# Recognition of a nitroreductase domain by a helical minibinder

A methionine on a β-strand lies at the heart of this site on a nitroreductase domain-containing protein from Paenibacillus. It offers a binder both a nonpolar side chain and a backbone available for hydrogen bonding, with helices and charged loops nearby. The binder considered here has 83 residues. Every structure is predicted, and every binding outcome is inferred from those models, with nothing measured.

Target sequence: MVGFIKWRRGHLMSYSARPVSENHILELLNVAVWAPNDGMREPWRFIFIGSGNTDMLSELQDQASAYLILVIKEDHDPHKIEEDYGAASCLMQNFRLLAQESMLHVRMTMNDWIYERACTRRFGVHDDERIVAVLEMGYHEQSMEPVKVESTPDLTFELL

Starting binder sequence: MSPENRRSAERVLRRARYLQRRYAGSPAVALRQFIEKLVVRTEALLASDLPEDEVSREIEKIARMLAHILMFIDFNGPELEPN

Backbone model:
Amino acid sequence: MVGFIKWRRGHLMSYSARPVSENHILELLNVAVWAPNDGMREPWRFIFIGSGNTDMLSELQDQASAYLILVIKEDHDPHKIEEDYGAASCLMQNFRLLAQESMLHVRMTMNDWIYERACTRRFGVHDDERIVAVLEMGYHEQSMEPVKVESTPDLTFELL
Amino acid sequence: MSPENRRSAERVLRRARYLQRRYAGSPAVALRQFIEKLVVRTEALLASDLPEDEVSREIEKIARMLAHILMFIDFNGPELEPN
């Protein structure tokens, strides 16, 4: 039986049973973080939840083929918080663009549970850390053609 | 609360209220609900008599909530627009 069908702005979407490879995600992350071996301190930690384990999130958010949880060290300086979120946003956009080359769909979710310590501890988030974002991932079912959704066809461009 | 913290909370509130109006018609229920939560929490902070160290912790939290909303909007863009 077809599972729950999600409606997203003019599209009907169902996710393929194709598993999302942990090793592939690690390869993408190494590129997305730009400097994996230079010894620079980055505040990120990643928790991958693959096929067979997605039931851990079933009562907390919509079902997906896999999840990637982005975790950061706590910081109390508001400027540092803003910088960390900006850097995380860049990292996640890089990751999504790289994933698109493999036809892997990536969507960021908005969930209240990431602010509840009782919930986040179950996923190995330490007391000096917190979740910045949860990405859901999956391959499109039966799509052999690229999804052709044009997001920004009009650019404002000025010569000064 | 200190003038600095009050200015920070007021800045968050202005931005959150703008986002609330901007996305009032958005099909993304979770987004609208989270923006409302931020507005309510920030209003409560500005009306509170909390000690300054607790105010500072609340400032951190509302700043994180706002940053999370902005990342979500940026990442999911077209899907969030009102019809």
């Amino acid at each position: 039986m077809v599972g729950f069908i999600k409606w997203r702005r003019g599209h009907l979407m169902s996710y393929s049973a194709r598993p999302v490879s942990e090793n592939h995600i690690l390869e993408l992350l190494n590129v997305a973080v730009w400097a994996p071996n230079d010894g620079m301190r980055e505040p990120w930690r990643f928790i991958f939840i693959g096929s067979g384990n997605t039931d851990m999130l079933s009562e907390l958010q919509d079902q997906a083929s896999a999840y990637l949880i982005l975790v950061i060290k706590e910081d109390h300086d508001p400027h540092k918080i803003e910088e960390d979120y900006g850097a995380a946003s860049c990292l996640m956009q890089n990751f999504r663009l790289l994933a698109q080359e493999s036809m892997l769909h990536v969507r960021m979710t908005m969930n209240d549970w990431i602010y509840e310590r009782a919930c986040t501890r179950r996923f190995g988030v330490h007391d000096d850390e917190r979740i910045v974002a949860v990405l859901e991932m999956g391959y499109h079912e039966q799509s052999m053609e690229p999804v052709k959704v044009e997001s920004t066809p009009d650019l404002t461009f000025e010569l000064l | 609360m200190s003038p600095e913290n009050r200015r920070s909370a007021e800045r968050v509130l202005r931005r959150a209220r703008y986002l609330q109006r901007r996305y009032a018609g958005s099909p993304a229920v979770a987004l609208r609900q989270f923006i409302e939560k931020l507005v309510v929490r920030t209003e409560a902070l500005l009306a509170s008599d909390l000690p300054e160290d607790e105010v500072s912790r609340e400032i951190e939290k509302i700043a994180r909530m706002l940053a999370h909303i902005l990342m979500f909007i940026d990442f999911n863009g077209p899907e969030l627009e009102p019809n």

That methionine is target M108. From the binder's third helix, M71, F72 and F75 gather around it, and N76 hydrogen-bonds to its backbone. Earlier in the same helix, R64 forms a salt bridge with target E74, while the second helix faces target M110 and D112. Each mutant is built on and compared with the baseline, the best design so far, which at first is the starting binder.

## The pocket around target M108

The complex with the binder bearing F75H is likely far looser than with the baseline. Binder F75 sits among target M92, Q93, R96, V106, R107, M108 and L135, and makes a backbone hydrogen bond to R96. With histidine, the binder cannot be placed reliably. A polar ring is presumably a poor match for this largely nonpolar pocket.

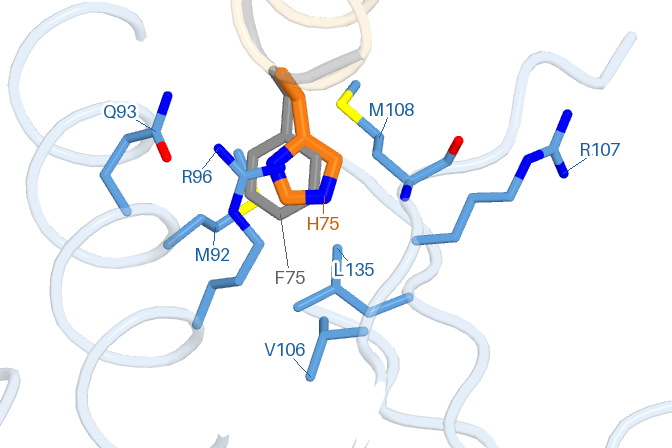
F75H is laid onto the baseline pose near target M92, R96, M108 and L135, with the old side chain gray, the new one orange and target residues blue. In every panel, a dashed line is a polar contact in that particular model; the text counts only contacts that most of the models share.

Mutant M71F+F72A gives a large predicted loss of affinity. In the baseline, binder M71 lies against target Y85, S89, M92, M108 and V132, and binder F72 covers target M108, T109 and M110. The mutant has no dependable bound model. Crowding by a rigid ring at 71 and loss of nonpolar surface at 72 are both plausible causes, and the pair does not separate them.

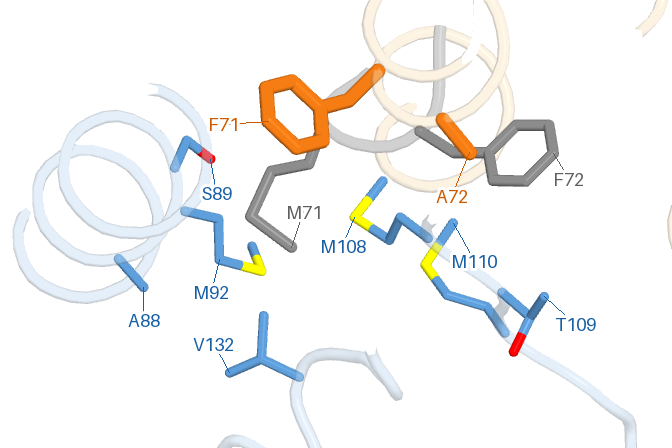
M71F+F72A is shown with target S89, M92, M108, M110 and V132.

## The loops bearing target D112 and E74

If F34H is introduced into the binder's second helix, binding is predicted to improve. Phenylalanine touches target M110 and Y115. Histidine keeps the M110 contact and hydrogen-bonds to target D112, while binder M65 now meets Y115. A hydrogen-bond donor seems suited to this acidic neighbor, although the gain could also come from the adjusted packing. F34H is carried forward.

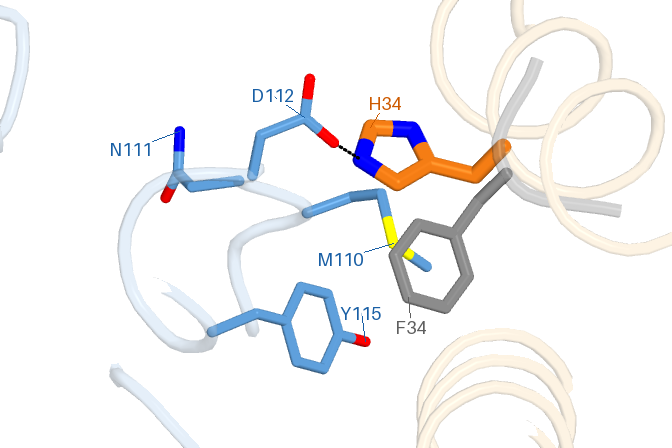
F34H is shown beside target M110, N111, D112 and Y115.

With H34D+E60K, the complex is likely looser than the baseline's. Binder D34 still touches target M110, but the hydrogen bond to D112 gives way to a close approach of negative charges. On the third helix, K60 keeps the hydrogen bond that E60 makes to target H76 but loses the accompanying packing. Repulsion at 34 is a reasonable suspect, though either substitution may contribute.

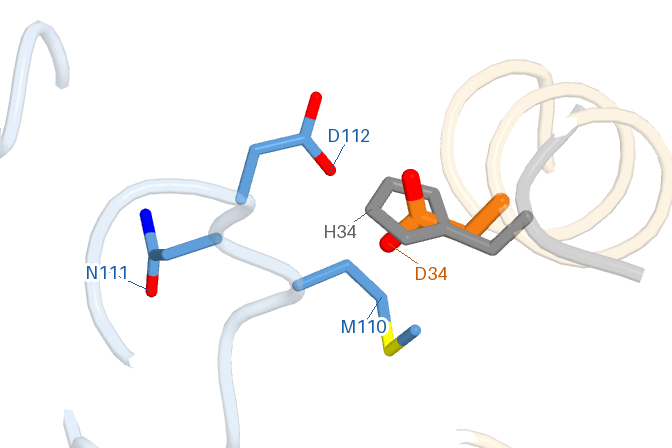
H34D is shown beside target M110, N111 and D112.

Mutant K61E brings a predicted gain in affinity. The lysine, on the third helix, has no persistent partner, whereas glutamate forms a salt bridge with target R130. Binder R64 also settles against target Y85. Both E60 and E61 of the binder now lie near the acidic target E74, but the favorable contacts appear to outweigh that repulsion. K61E joins F34H in the baseline.

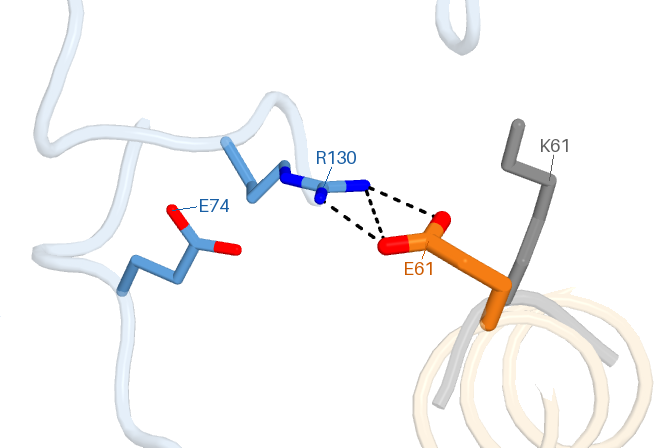
K61E is shown with target E74 and R130.

## The binder loop and the end of the third helix

If P27T is introduced, binding is expected to stay about the same. Proline in this binder loop rests against target W7, while threonine makes no lasting contact, which suggests that the W7 contact contributes little.

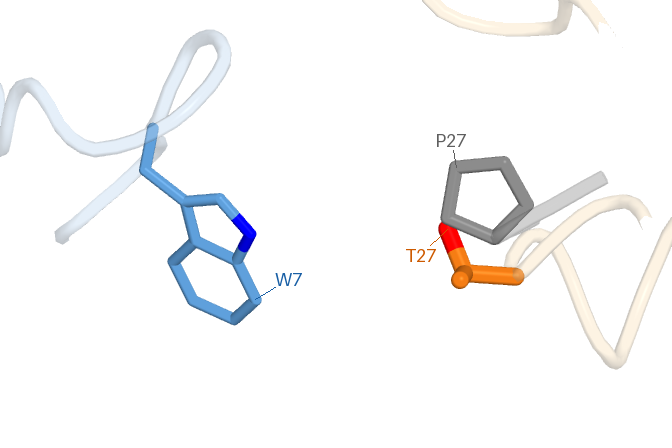
P27T is shown near target W7.

The complex bearing F75L is likely about as tight as the baseline's. Leucine retains target M92, Q93 and M108 but gives up the rest of phenylalanine's contacts, including the backbone hydrogen bond to R96. Binder H34 also loses touch with target N111. Set beside F75H, this suggests that nonpolar character matters more here than an aromatic ring. The baseline keeps F75.

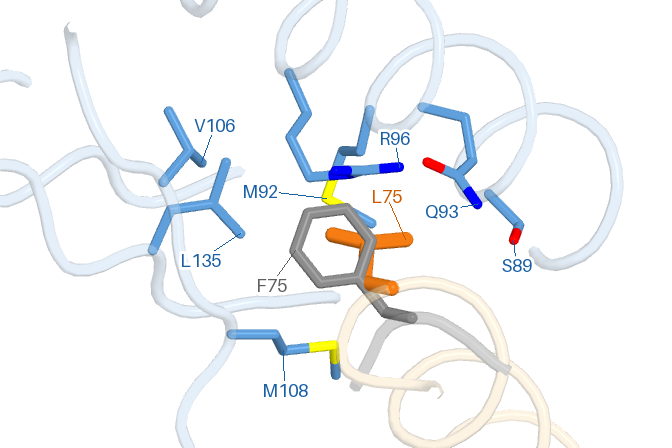
F75L is shown among target M92, Q93, R96, M108 and L135.

Mutant H34E+F75D shows a large predicted loss of affinity. Baseline H34 engages target M110, N111 and D112, and F75 fills the pocket, but no trustworthy arrangement emerges for the mutant. Burying a carboxylate at 75 should be costly, and another at 34 could repel D112. Both readings agree with earlier mutants, though neither substitution is tested alone.

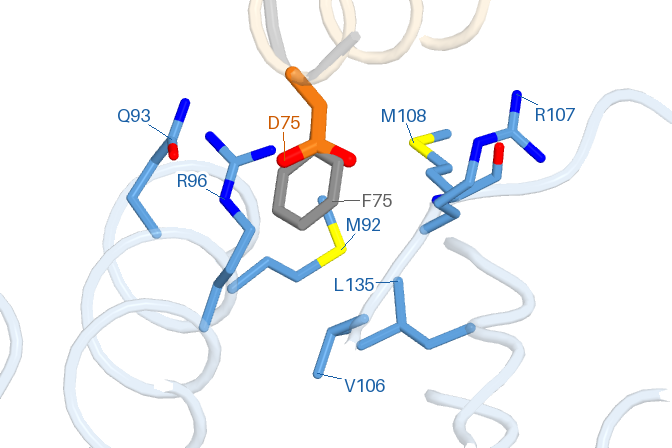
F75D is laid onto the baseline pose among target M92, R96, V106, M108 and L135.

With A28S+E79D introduced, predicted binding stays about level. Neither alanine nor serine at binder loop position 28 holds a contact with the target. At the end of the third helix, E79 only grazes target R107 in this baseline, so the shorter aspartate probably forfeits little by losing it.

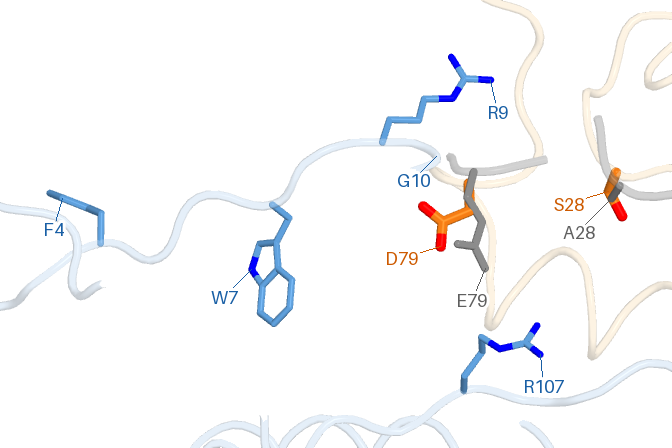
A28S+E79D is shown with target F4, W7, R9, G10 and R107.

## The central contacts and their rim

The complex bearing the reversion H34F is likely no different from the baseline's. Histidine's hydrogen bond to target D112 and its contact with N111 disappear, and phenylalanine lies against M110, D112 and Y115. Histidine's earlier advantage thus does not recur now that K61E is present. Packing may compensate for the hydrogen bond, but the contacts do not explain why the two comparisons differ. H34 stays.

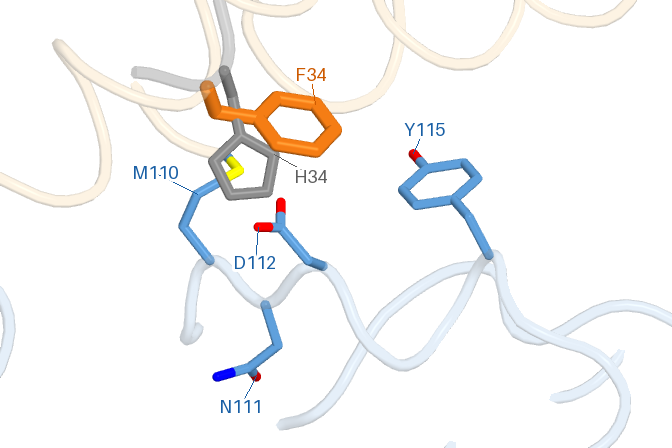
H34F is shown beside target M110, N111, D112 and Y115.

Mutant M71S yields predicted affinity on a par with the baseline. Serine only brushes target Y85, S89 and M108, and no longer reaches M92 or V132. Losing so much of methionine's packing might seem costly, and the contacts offer no clear reason for the tolerance.

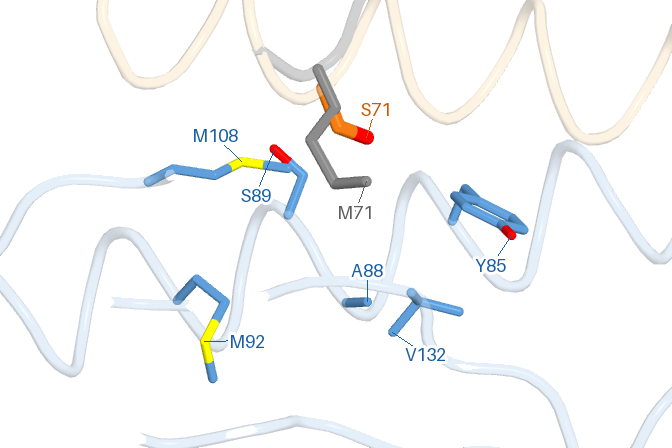
M71S is shown among target Y85, S89, M92, M108 and V132.

If P27G is introduced into the binder loop, binding is expected to change little. Glycine, like threonine, lets go of target W7. Neither that contact nor proline's rigidity appears necessary.

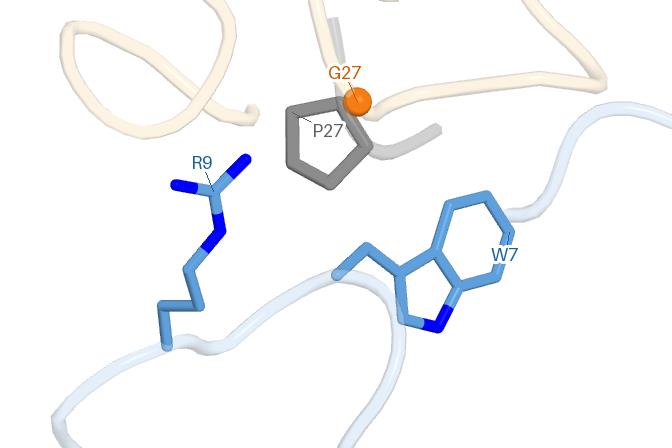
P27G is shown near target W7 and R9.

With H34V+M71Q, the complex is likely about as stable as the baseline's. Valine cannot make histidine's hydrogen bond but nestles against target M110, D112 and Y115. Glutamine keeps methionine's contact with target M108 and hydrogen-bonds to S89 and the backbone of Y85. Polar bonds may stand in for packing at 71, although opposing effects of the two substitutions cannot be excluded. Neither is retained.

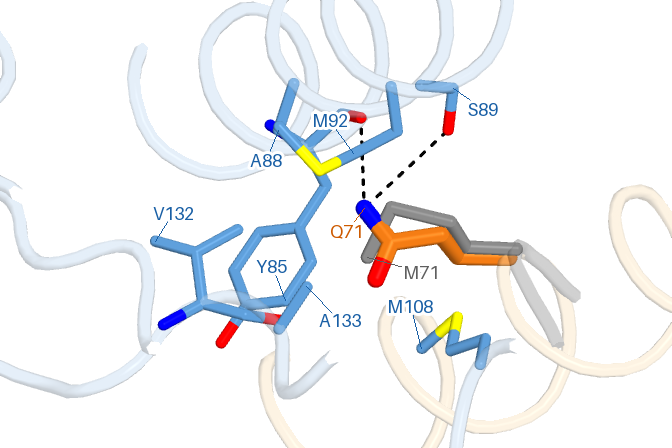
M71Q is shown among target Y85, S89, M92, M108 and V132.

Mutant D74Q leaves predicted affinity essentially unchanged. The aspartate, on the third helix, hydrogen-bonds to target Q93, whereas glutamine merely skims S89 and Q93. Binder R64 also loses its contact with target Y85. Neither interaction seems decisive, perhaps in part because water competes well for hydrogen bonds at an interface's edge.

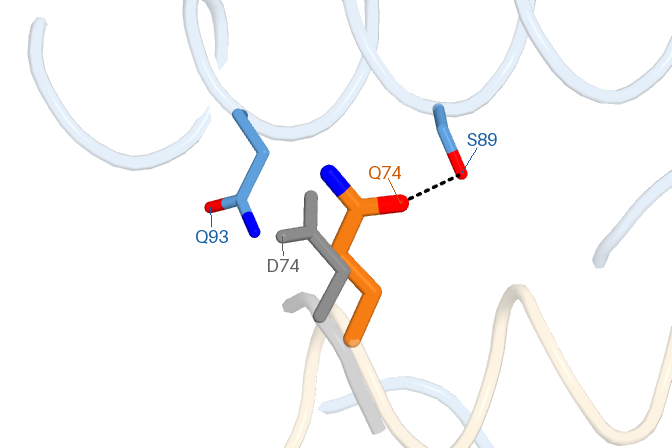
D74Q is shown with target S89 and Q93.

## The third helix along target I81, Y85 and M110

If A63V+F72Y is introduced, binding is predicted to strengthen. Binder A63 has no stable contact, while the larger valine reaches target I81 and E82. Tyrosine at 72 covers target M108, T109 and M110, just as phenylalanine does. The added packing at 63 is a plausible source of the gain, but this mutant alone cannot assign it. Both substitutions enter the baseline.

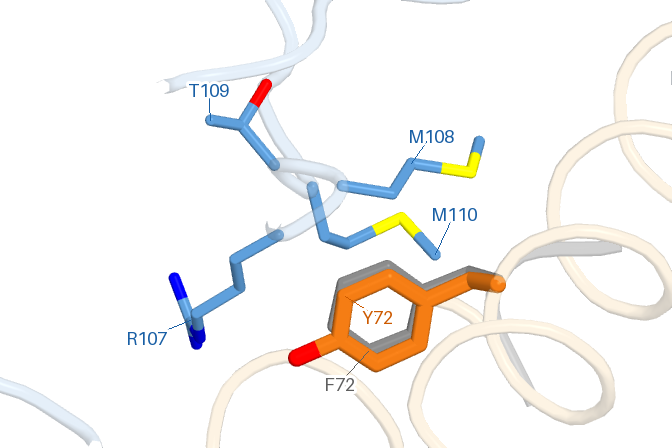
F72Y is shown against target R107, M108, T109 and M110.

The complex bearing Y72F is likely no different from the new baseline's. Either ring lies over target M108, T109 and M110. Because this reversion keeps V63, it indicates that the hydroxyl is dispensable and points to valine as the main source of the preceding gain. The baseline retains Y72.

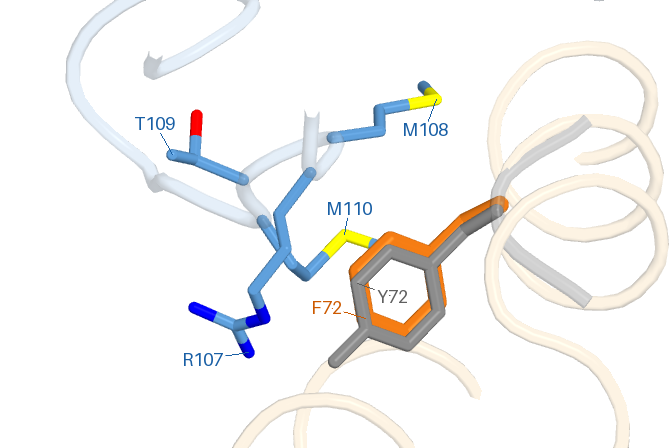
Y72F is shown against target R107, M108, T109 and M110.

Mutant A67F matches the baseline in predicted affinity. Alanine touches target Y85, and phenylalanine extends to E82 as well, but binder V63 loses its own contact with E82. The larger side chain may simply take over surface that its neighbor already covers.

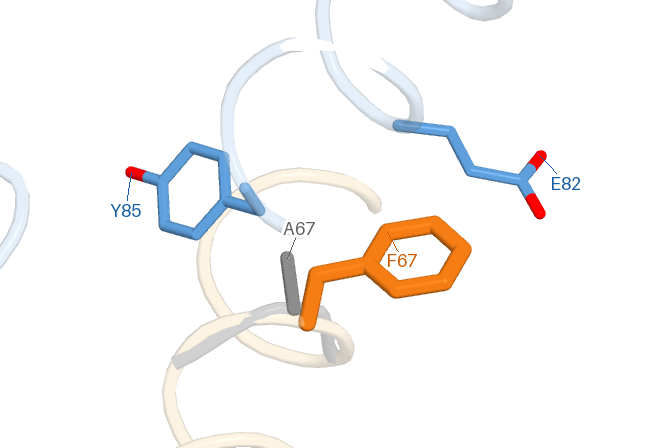
A67F is shown with target E82 and Y85.

## The interface as a whole

The best design of the series carries F34H+K61E+A63V+F72Y. It is predicted to bind far better than the starting binder, and its interface is modelled with confidence.

Final binder sequence: MSPENRRSAERVLRRARYLQRRYAGSPAVALRQHIEKLVVRTEALLASDLPEDEVSREIEEIVRMLAHILMYIDFNGPELEPN

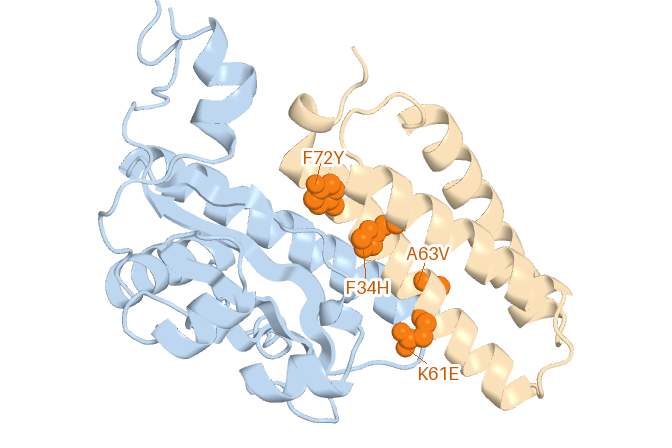
The final complex is shown with the target pale blue, the binder pale orange and the side chains that differ from the start as orange spheres.

The predictions favor a binder whose third helix presents a nonpolar face to the region around target M108. Binder position 75 calls for a hydrophobic side chain, with phenylalanine or leucine serving, and position 72 does equally well with phenylalanine or tyrosine. Farther along the interface, the models prefer valine to alanine at 63, against target I81, and glutamate to lysine at 61, opposite target R130. On the second helix, histidine at 34 suits target M110 and D112, although phenylalanine matches it once E61 is present.

Binder position 71 accepts small or flexible polar residues despite its central location, and the substitutions examined at 27, 28, 67, 74 and 79 make little predicted difference. The predictions argue against histidine at 75 and against combining a bulky ring at 71 with alanine at 72. On the less direct evidence of double mutants, they also disfavor an acidic side chain in the pocket at 75 or beside target D112 at 34.